Side-chain swaps in a minibinder against a cyanobacterial nucleotidyltransferase domain

The target, from a nucleotidyltransferase domain-containing protein of Cyanobacteriota, has the sequence: MTPPVALPIDARLQEMAALIHGVIPGSEVRLFGSRAKGTAGPDADIDLLITAPDAWLEGRNRFEVLNQLWGLLARADVSLDLLLFSERECEERRQWRSHVIGRAFREGRLLDDAL

The starting minibinder, 72 residues long, is: MRRRRRREDREFERIRRRFRKELKELLEEIARLKRGGKLNRRRIRFYLRQILVDLLDSLDQLAPDEEEEEAA

A model of the two together, with the target as the first chain:
Amino acid sequence: MTPPVALPIDARLQEMAALIHGVIPGSEVRLFGSRAKGTAGPDADIDLLITAPDAWLEGRNRFEVLNQLWGLLARADVSLDLLLFSERECEERRQWRSHVIGRAFREGRLLDDAL
Amino acid sequence: MRRRRRREDREFERIRRRFRKELKELLEEIARLKRGGKLNRRRIRFYLRQILVDLLDSLDQLAPDEEEEEAA
């Protein structure tokens, strides 16, 4: 009985994660920022941290990857921020108190399946 | 042997090298976008944000003890 309006934010986030997984097999997608903390208004940015496998990202220009993702995910009705780091980069920084990666791992949530 | 000054200098140099590498990659992508299509101001800001966020947070991590060393 869903309305004809835009998808609920969770369904939209799941679509974004699925698209990202299609571009970067084996990646993890974490929502962070105000939407993950539950303090967001309806027009808040969507902040995503993408963790790519080391081997997949090696030798690639990460900004070329981000440009491709931006083209698949960007919509006019909401601002999207994407951060792309490798598994090693995330592992090295996940315990850092002030680093955005550390915040995303502590305060964010994984968007994949409910697992 | 010095305290932690040498280690901090090494970590700072690694942060500098990484920043330079990321900036170089970004400029290469900007040039590609210019040649193959239209540059987009929003995309440029987006890419710069990723580099700056990583740099600033990395520098914050490098200097977490400034208060303790000044102890004044």

The site spans target helices bearing Phe63, Leu66, Asn67, Trp70, Glu89 and Arg93, strand residues Asp81 to Phe85, and a loop from Trp96 to His99. The binder meets it with two helices, the first including positions 11 to 33 and the second positions 42 to 61. The structures and binding effects described here, however plausible, are computed and have not been measured. Each mutant is compared with the baseline, the best design up to that point.

The first mutant combines Tyr47His and Gln50Phe. Binder Tyr47 lies against target Phe63, Leu66 and Asn67 and hydrogen-bonds to the last, while Gln50 touches Phe63 and Leu83 and bonds to the Leu84 backbone. The modelled interaction gets much weaker, and no reliable pose emerges. Phenylalanine cannot make that backbone bond and histidine offers less nonpolar surface, so either swap could be responsible.

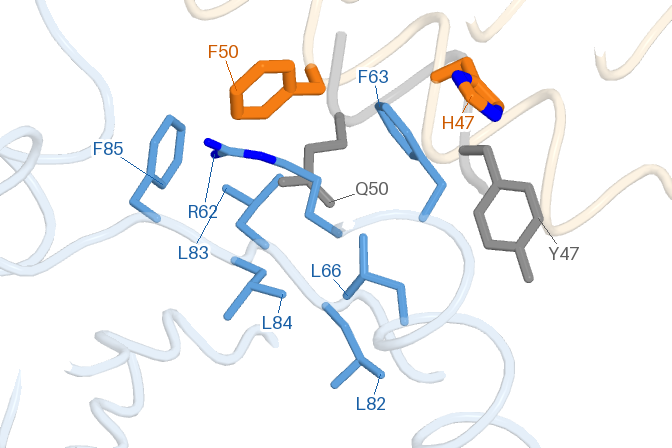
Tyr47His and Gln50Phe near target Phe63, Leu66 and Leu84, with old side chains in gray, new ones in orange and target residues in blue. Throughout, dashed lines are the polar contacts of just the one model drawn; the text counts only contacts that most of the models share.

Tyr47Phe, made alone, removes the hydroxyl from the ring that meets target Phe63, Leu66 and Asn67. This strengthens the modelled interaction, and the mutant becomes the baseline. Phe47 rests on Phe63 and Asn67 without hydrogen bonds, and binder Leu33 now reaches Asn67. The ring seems to be what counts here, perhaps because a partly buried hydroxyl costs more in lost hydration than its bonding repays.

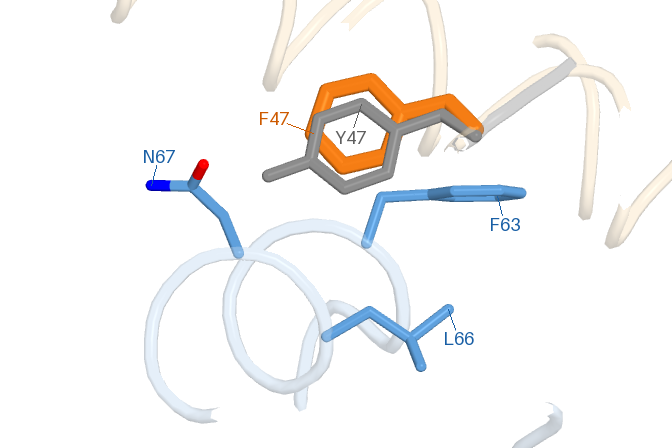
Tyr47Phe beside target Phe63, Leu66 and Asn67.

Arg43Gln and Phe47Arg change a residue that bonds to target Asn67 and touches Trp70, together with the ring on Phe63. The modelled interaction is far weaker, with the binder no longer placed dependably. Putting a charge against Phe63 is a likely cause, although the loss of Arg43 may contribute.

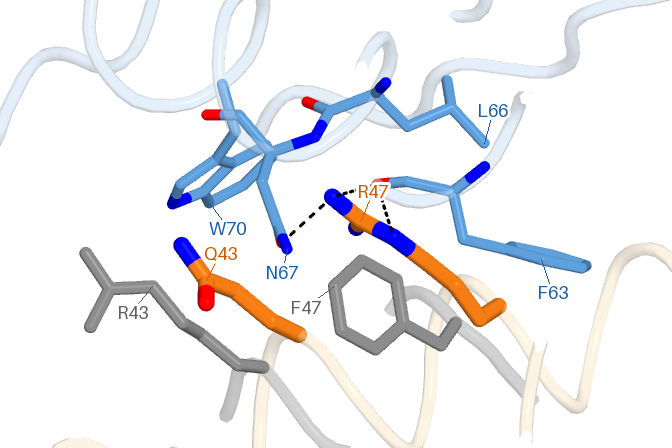
Arg43Gln and Phe47Arg with target Phe63, Leu66, Asn67 and Trp70.

Asp60Leu replaces an acid that hydrogen-bonds to target Ser98. The modelled interaction is essentially unchanged, so the baseline stands. Leu60 finds no lasting partner, which suggests that the bond at this edge is worth little.

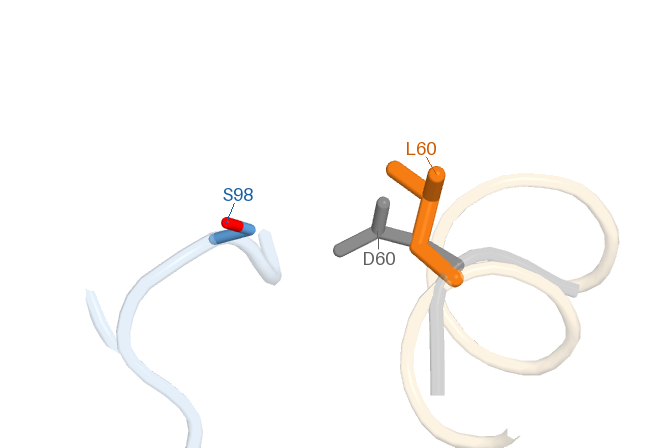
Asp60Leu next to target Ser98.

In the mutant pairing Glu22Gln with Phe46Arg, the old glutamate only grazes target Arg62 and Phe63, and the old ring lies on Leu66, Trp70 and Leu82. The modelled interaction gets stronger, and both swaps enter the baseline. Gln22 settles on Phe63, Arg46 keeps only Trp70, and binder Asp57 gains a salt bridge to target Arg103. Arginine can lie favorably along a tryptophan ring, and glutamine removes a charge beside Phe63, but their shares cannot be separated.

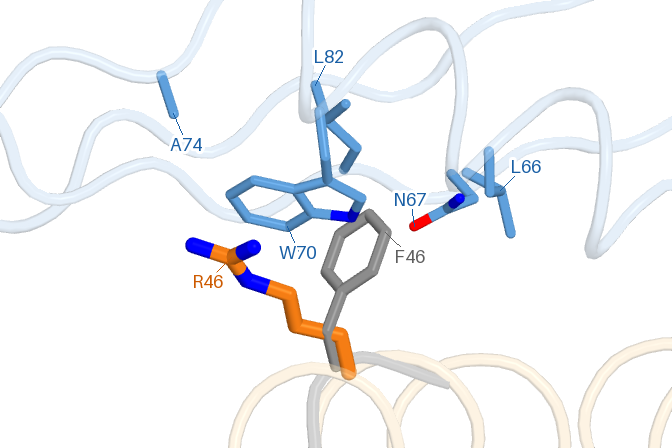
Phe46Arg with target Leu66, Trp70 and Leu82.

Glu29Asp shortens a side chain touching target Phe63 and the like-charged Glu64, and Gln61Asp alters one that touches Trp96 and bonds to the Ser98 backbone. The result is a much weaker modelled interaction. Asp29 bonds to target Asn61 and binder Asp61 bonds to the backbone from Arg97 to His99, but binder Glu25 loses its bonds to target Asn61 and Arg62, and Gln22 leaves Phe63. The new bonds may come at the price of a displaced first helix.

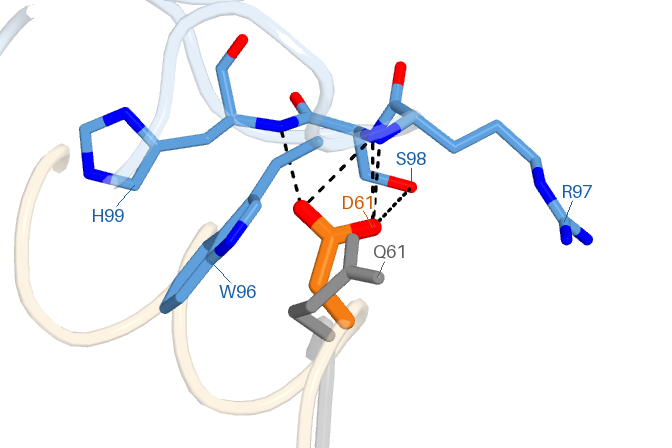
Gln61Asp against target Trp96, Arg97, Ser98 and His99.

Val53Leu and Asp54Thr are neighbors on the second helix. Val53 contacts target Leu83 and Val100, while Asp54 lies on Phe85, pairs with Arg93 and hydrogen-bonds to His99. The modelled interaction weakens sharply. Leu53 keeps both nonpolar partners, whereas Thr54 loses the polar links and only brushes the target, making it the likelier culprit.

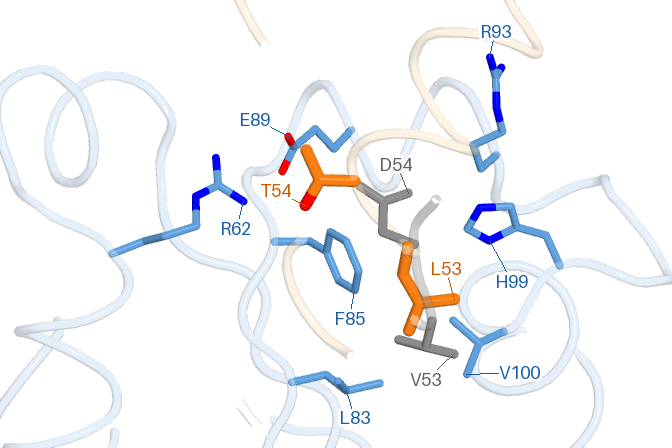
Val53Leu and Asp54Thr among target Leu83, Phe85, Arg93, His99 and Val100.

Leu26Asp changes a leucine resting on target Phe63, and Ser58Lys a serine that touches Trp96 and bonds to His99. A far weaker modelled interaction follows, without a trustworthy pose. A carboxylate is a poor neighbor for a phenyl ring and lysine may crowd the loop, so both swaps are suspect.

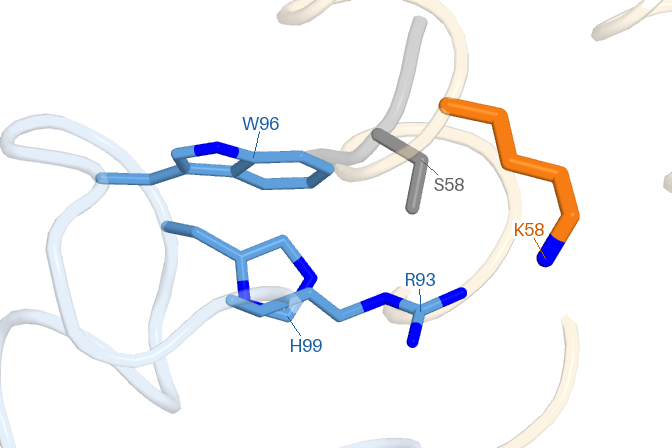
Ser58Lys near target Arg93, Trp96 and His99.

Glu11Leu comes with Asp57Gln. Glu11 scarcely reaches target Trp96; Asp57 touches Ser98 and His99, bonds to the Val100 backbone and pairs with Arg103. The modelled interaction stays about level, and neither swap is kept. Leu11 now meets Trp96, while Gln57 retains the backbone bond but not the salt bridge. Either these contacts matter little, or gain and loss cancel.

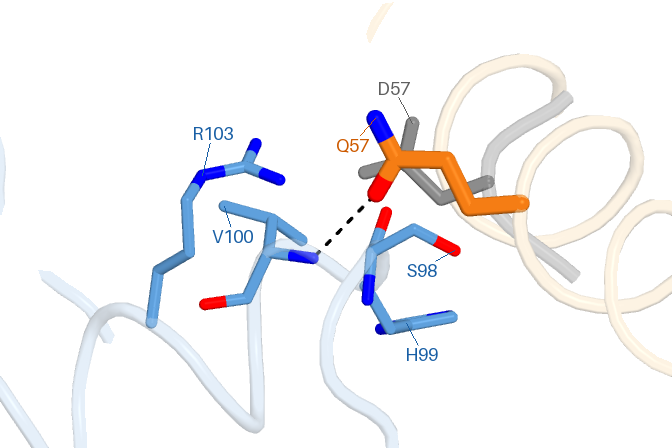
Asp57Gln with target Ser98, His99, Val100 and Arg103.

Phe47Tyr restores the hydroxyl to the ring on target Phe63 and Asn67, and Gln61Trp enlarges the residue at Trp96 and Ser98. Together they make the modelled interaction much weaker. Tyr47 contacts only Phe63, and Trp61 touches Trp96 without bonding to Ser98. The result agrees with the earlier preference for Phe47, though the bulky tryptophan may add to the loss.

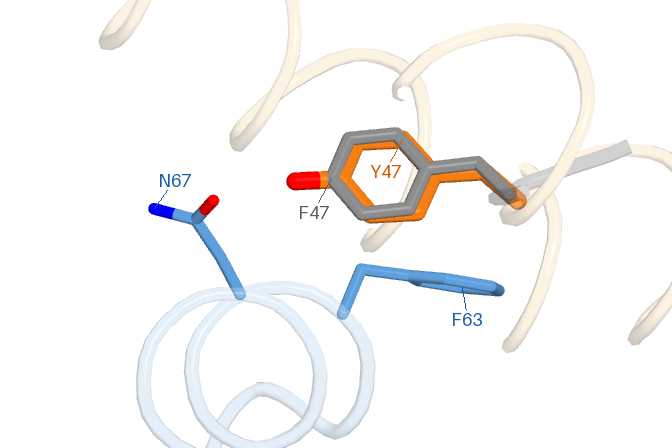
Phe47Tyr beside target Phe63 and Asn67.

Arg14Gln, at a residue just within reach of target Glu92, accompanies Gln61Val, again at the glutamine on Trp96 and Ser98. The modelled interaction gets weaker. Gln14 has no persistent contact, and Val61 keeps Trp96 but cannot supply the side-chain bond to Ser98. Since Arg14 did so little, position 61 is the more probable source.

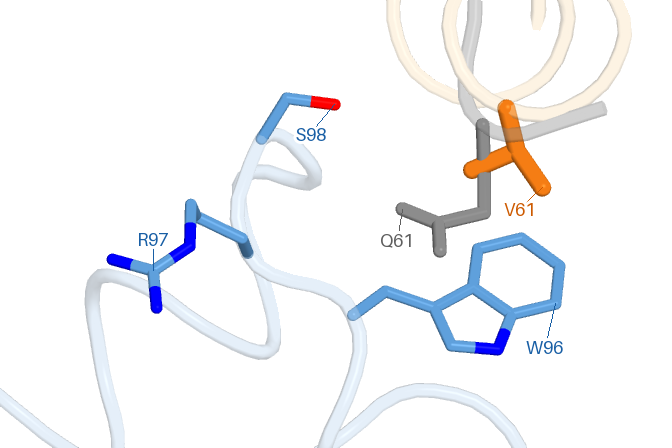
Gln61Val with target Trp96, Arg97 and Ser98.

Glu11Asp, Arg46Leu and Phe47Trp alter, respectively, a marginal contact with target Trp96, the contact with Trp70, and the ring on Phe63 and Asn67. The modelled interaction weakens greatly. Asp11 and Leu46 hold no steady contacts. Trp47 keeps its partners, but binder Gln22 and Gln50 both leave Phe63, hinting that the larger ring disturbs the packing around it.

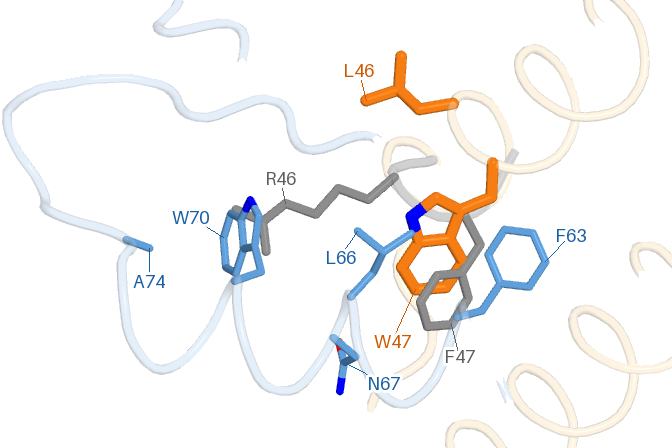
Arg46Leu and Phe47Trp near target Phe63, Asn67 and Trp70.

Val53Leu returns, now with Asp57Gly and Asp60Gly. Val53 touches target Leu83 and Val100, Asp57 engages Ser98 to Val100 and Arg103, and Asp60 skims Ser98. The modelled interaction becomes stronger, and all three swaps join the baseline. Leu53 keeps the same partners, Gly57 bonds to Ser98 through its backbone, and Gly60 remains marginal. Binder Gln50 regains Leu83, Arg49 moves its salt bridge from Asp81 to Asp47, and Asp54 gives up Arg93 while holding His99. Smaller side chains may let the helix approach the loop, or leucine may fill its space better. Leucine's presence here also points toward Thr54 as the earlier problem.

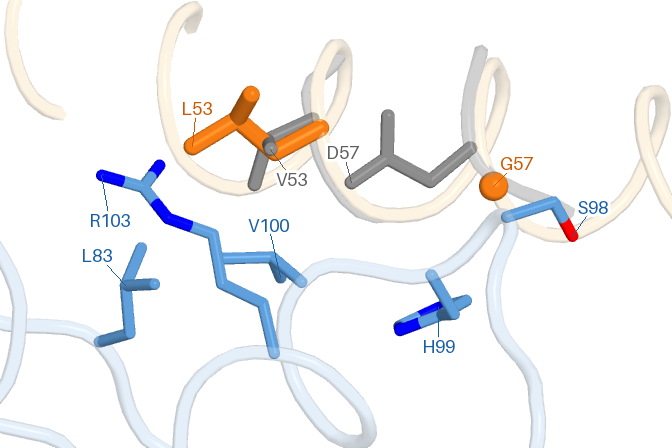
Val53Leu and Asp57Gly with target Leu83, Ser98, His99, Val100 and Arg103.

Glu29Val takes away the acid lying on target Phe63 and beside Glu64. There is no appreciable change in the modelled interaction, and the baseline is retained. Val29 touches the same residues, and binder Arg32 forms a salt bridge with Glu64. Relieving the like-charge pairing apparently buys little, or is offset by Glu25 losing its bond to the target's Arg62 backbone.

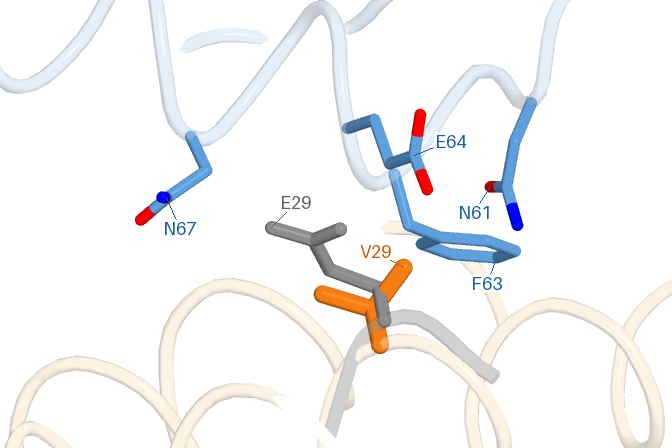
Glu29Val near target Asn61, Phe63, Glu64 and Asn67.

Arg18Lys, Glu28Ile and Arg46Tyr come together. Arg18 lies against target Glu89 and pairs with it, close to Arg62 and Arg93; Glu28 grazes Asn61; Arg46 rests on Trp70. The modelled interaction is much weaker. Lys18 keeps the salt bridge without the packing, Ile28 remains peripheral, and Tyr46 still meets Trp70, while binder Arg49 switches back from Asp47 to Asp81. These modest shifts do not readily explain so large a loss.

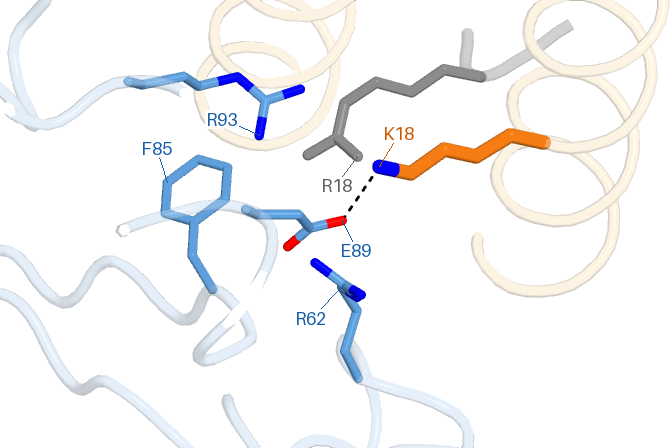
Arg18Lys among target Arg62, Phe85, Glu89 and Arg93.

Arg32Lys exchanges one basic residue for another against target Glu64. The modelled interaction holds roughly steady, and the swap is not adopted. Lys32 makes a salt bridge with Glu64, but this probably exposed pairing seems to add little.

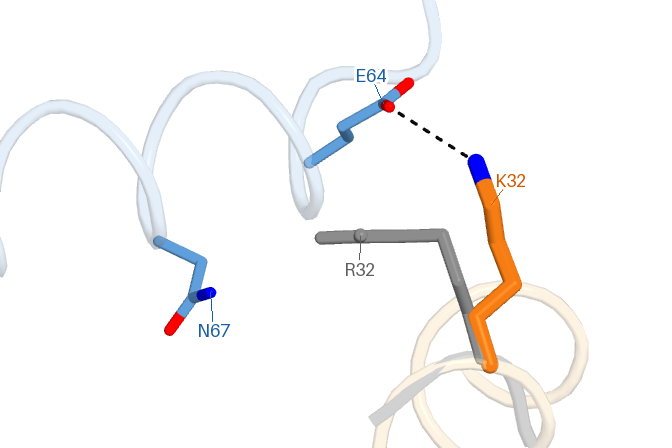
Arg32Lys with target Glu64 and Asn67.

Arg42Leu, Arg43Lys and Asp54Gln change a residue with no stable target contact, one bonded to target Asn67, and the acid that lies on Phe85 and bonds to His99. The modelled interaction gets far weaker. Leu42 stays free, and Lys43 preserves the Asn67 bond and adds Trp70. Gln54 keeps Phe85 but loses His99, as Thr54 did, which implicates that link without isolating it.

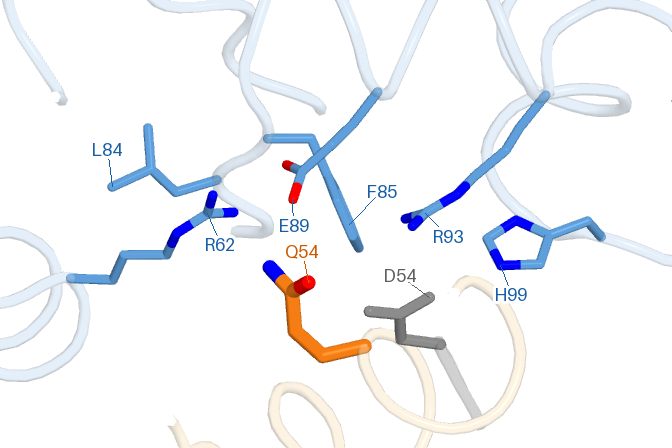
Asp54Gln near target Phe85, Glu89, Arg93 and His99.

The best design carries Glu22Gln, Phe46Arg, Tyr47Phe, Val53Leu, Asp57Gly and Asp60Gly. Its modelled interaction is much stronger than that of the start, and its interface is predicted with confidence. Its sequence is: MRRRRRREDREFERIRRRFRKQLKELLEEIARLKRGGKLNRRRIRRFLRQILLDLLGSLGQLAPDEEEEEAA

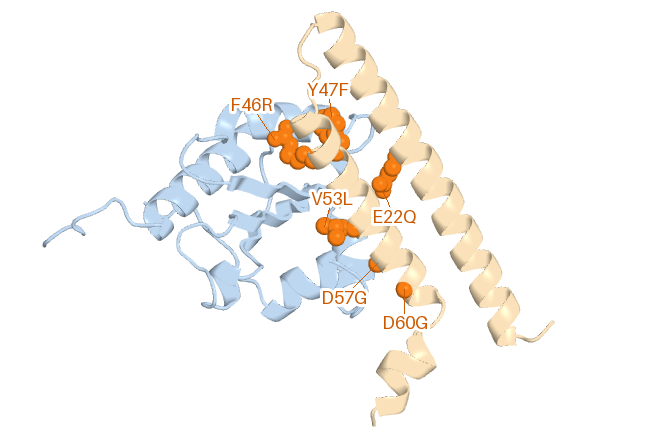
The final complex, with the target in pale blue, the binder in pale orange and side chains that differ from the start as orange spheres.

The predictions favor a binder that surrounds target Phe63 with nonpolar side chains, here Leu26, Phe47 and Ile51. The clearest single preference is phenylalanine over tyrosine at position 47. Beside this cluster, the favored design has Gln50 bonding to the target's Leu84 backbone, an aliphatic residue at 53 on Leu83 and Val100, and arginines at 18, 43 and 46 meeting Glu89, Asn67 and Trp70. Along the target loop, the predictions favor Asp54 bonded to His99, Gln61 on Trp96 and Ser98, and glycines at 57 and 60, although these preferences rest on combined swaps.

The same predictions argue against placing a charge at binder positions 26 or 47, enlarging the ring at 47, or replacing Gln50, Asp54 or Gln61, again with the caution that such swaps had companions. Positions 29, 32 and 60 tolerate the single swaps tried, and extra salt bridges to target Glu64 bring no predicted benefit. Packing around Phe63 and the bond to His99 appear to matter more than added polar contacts at the rim.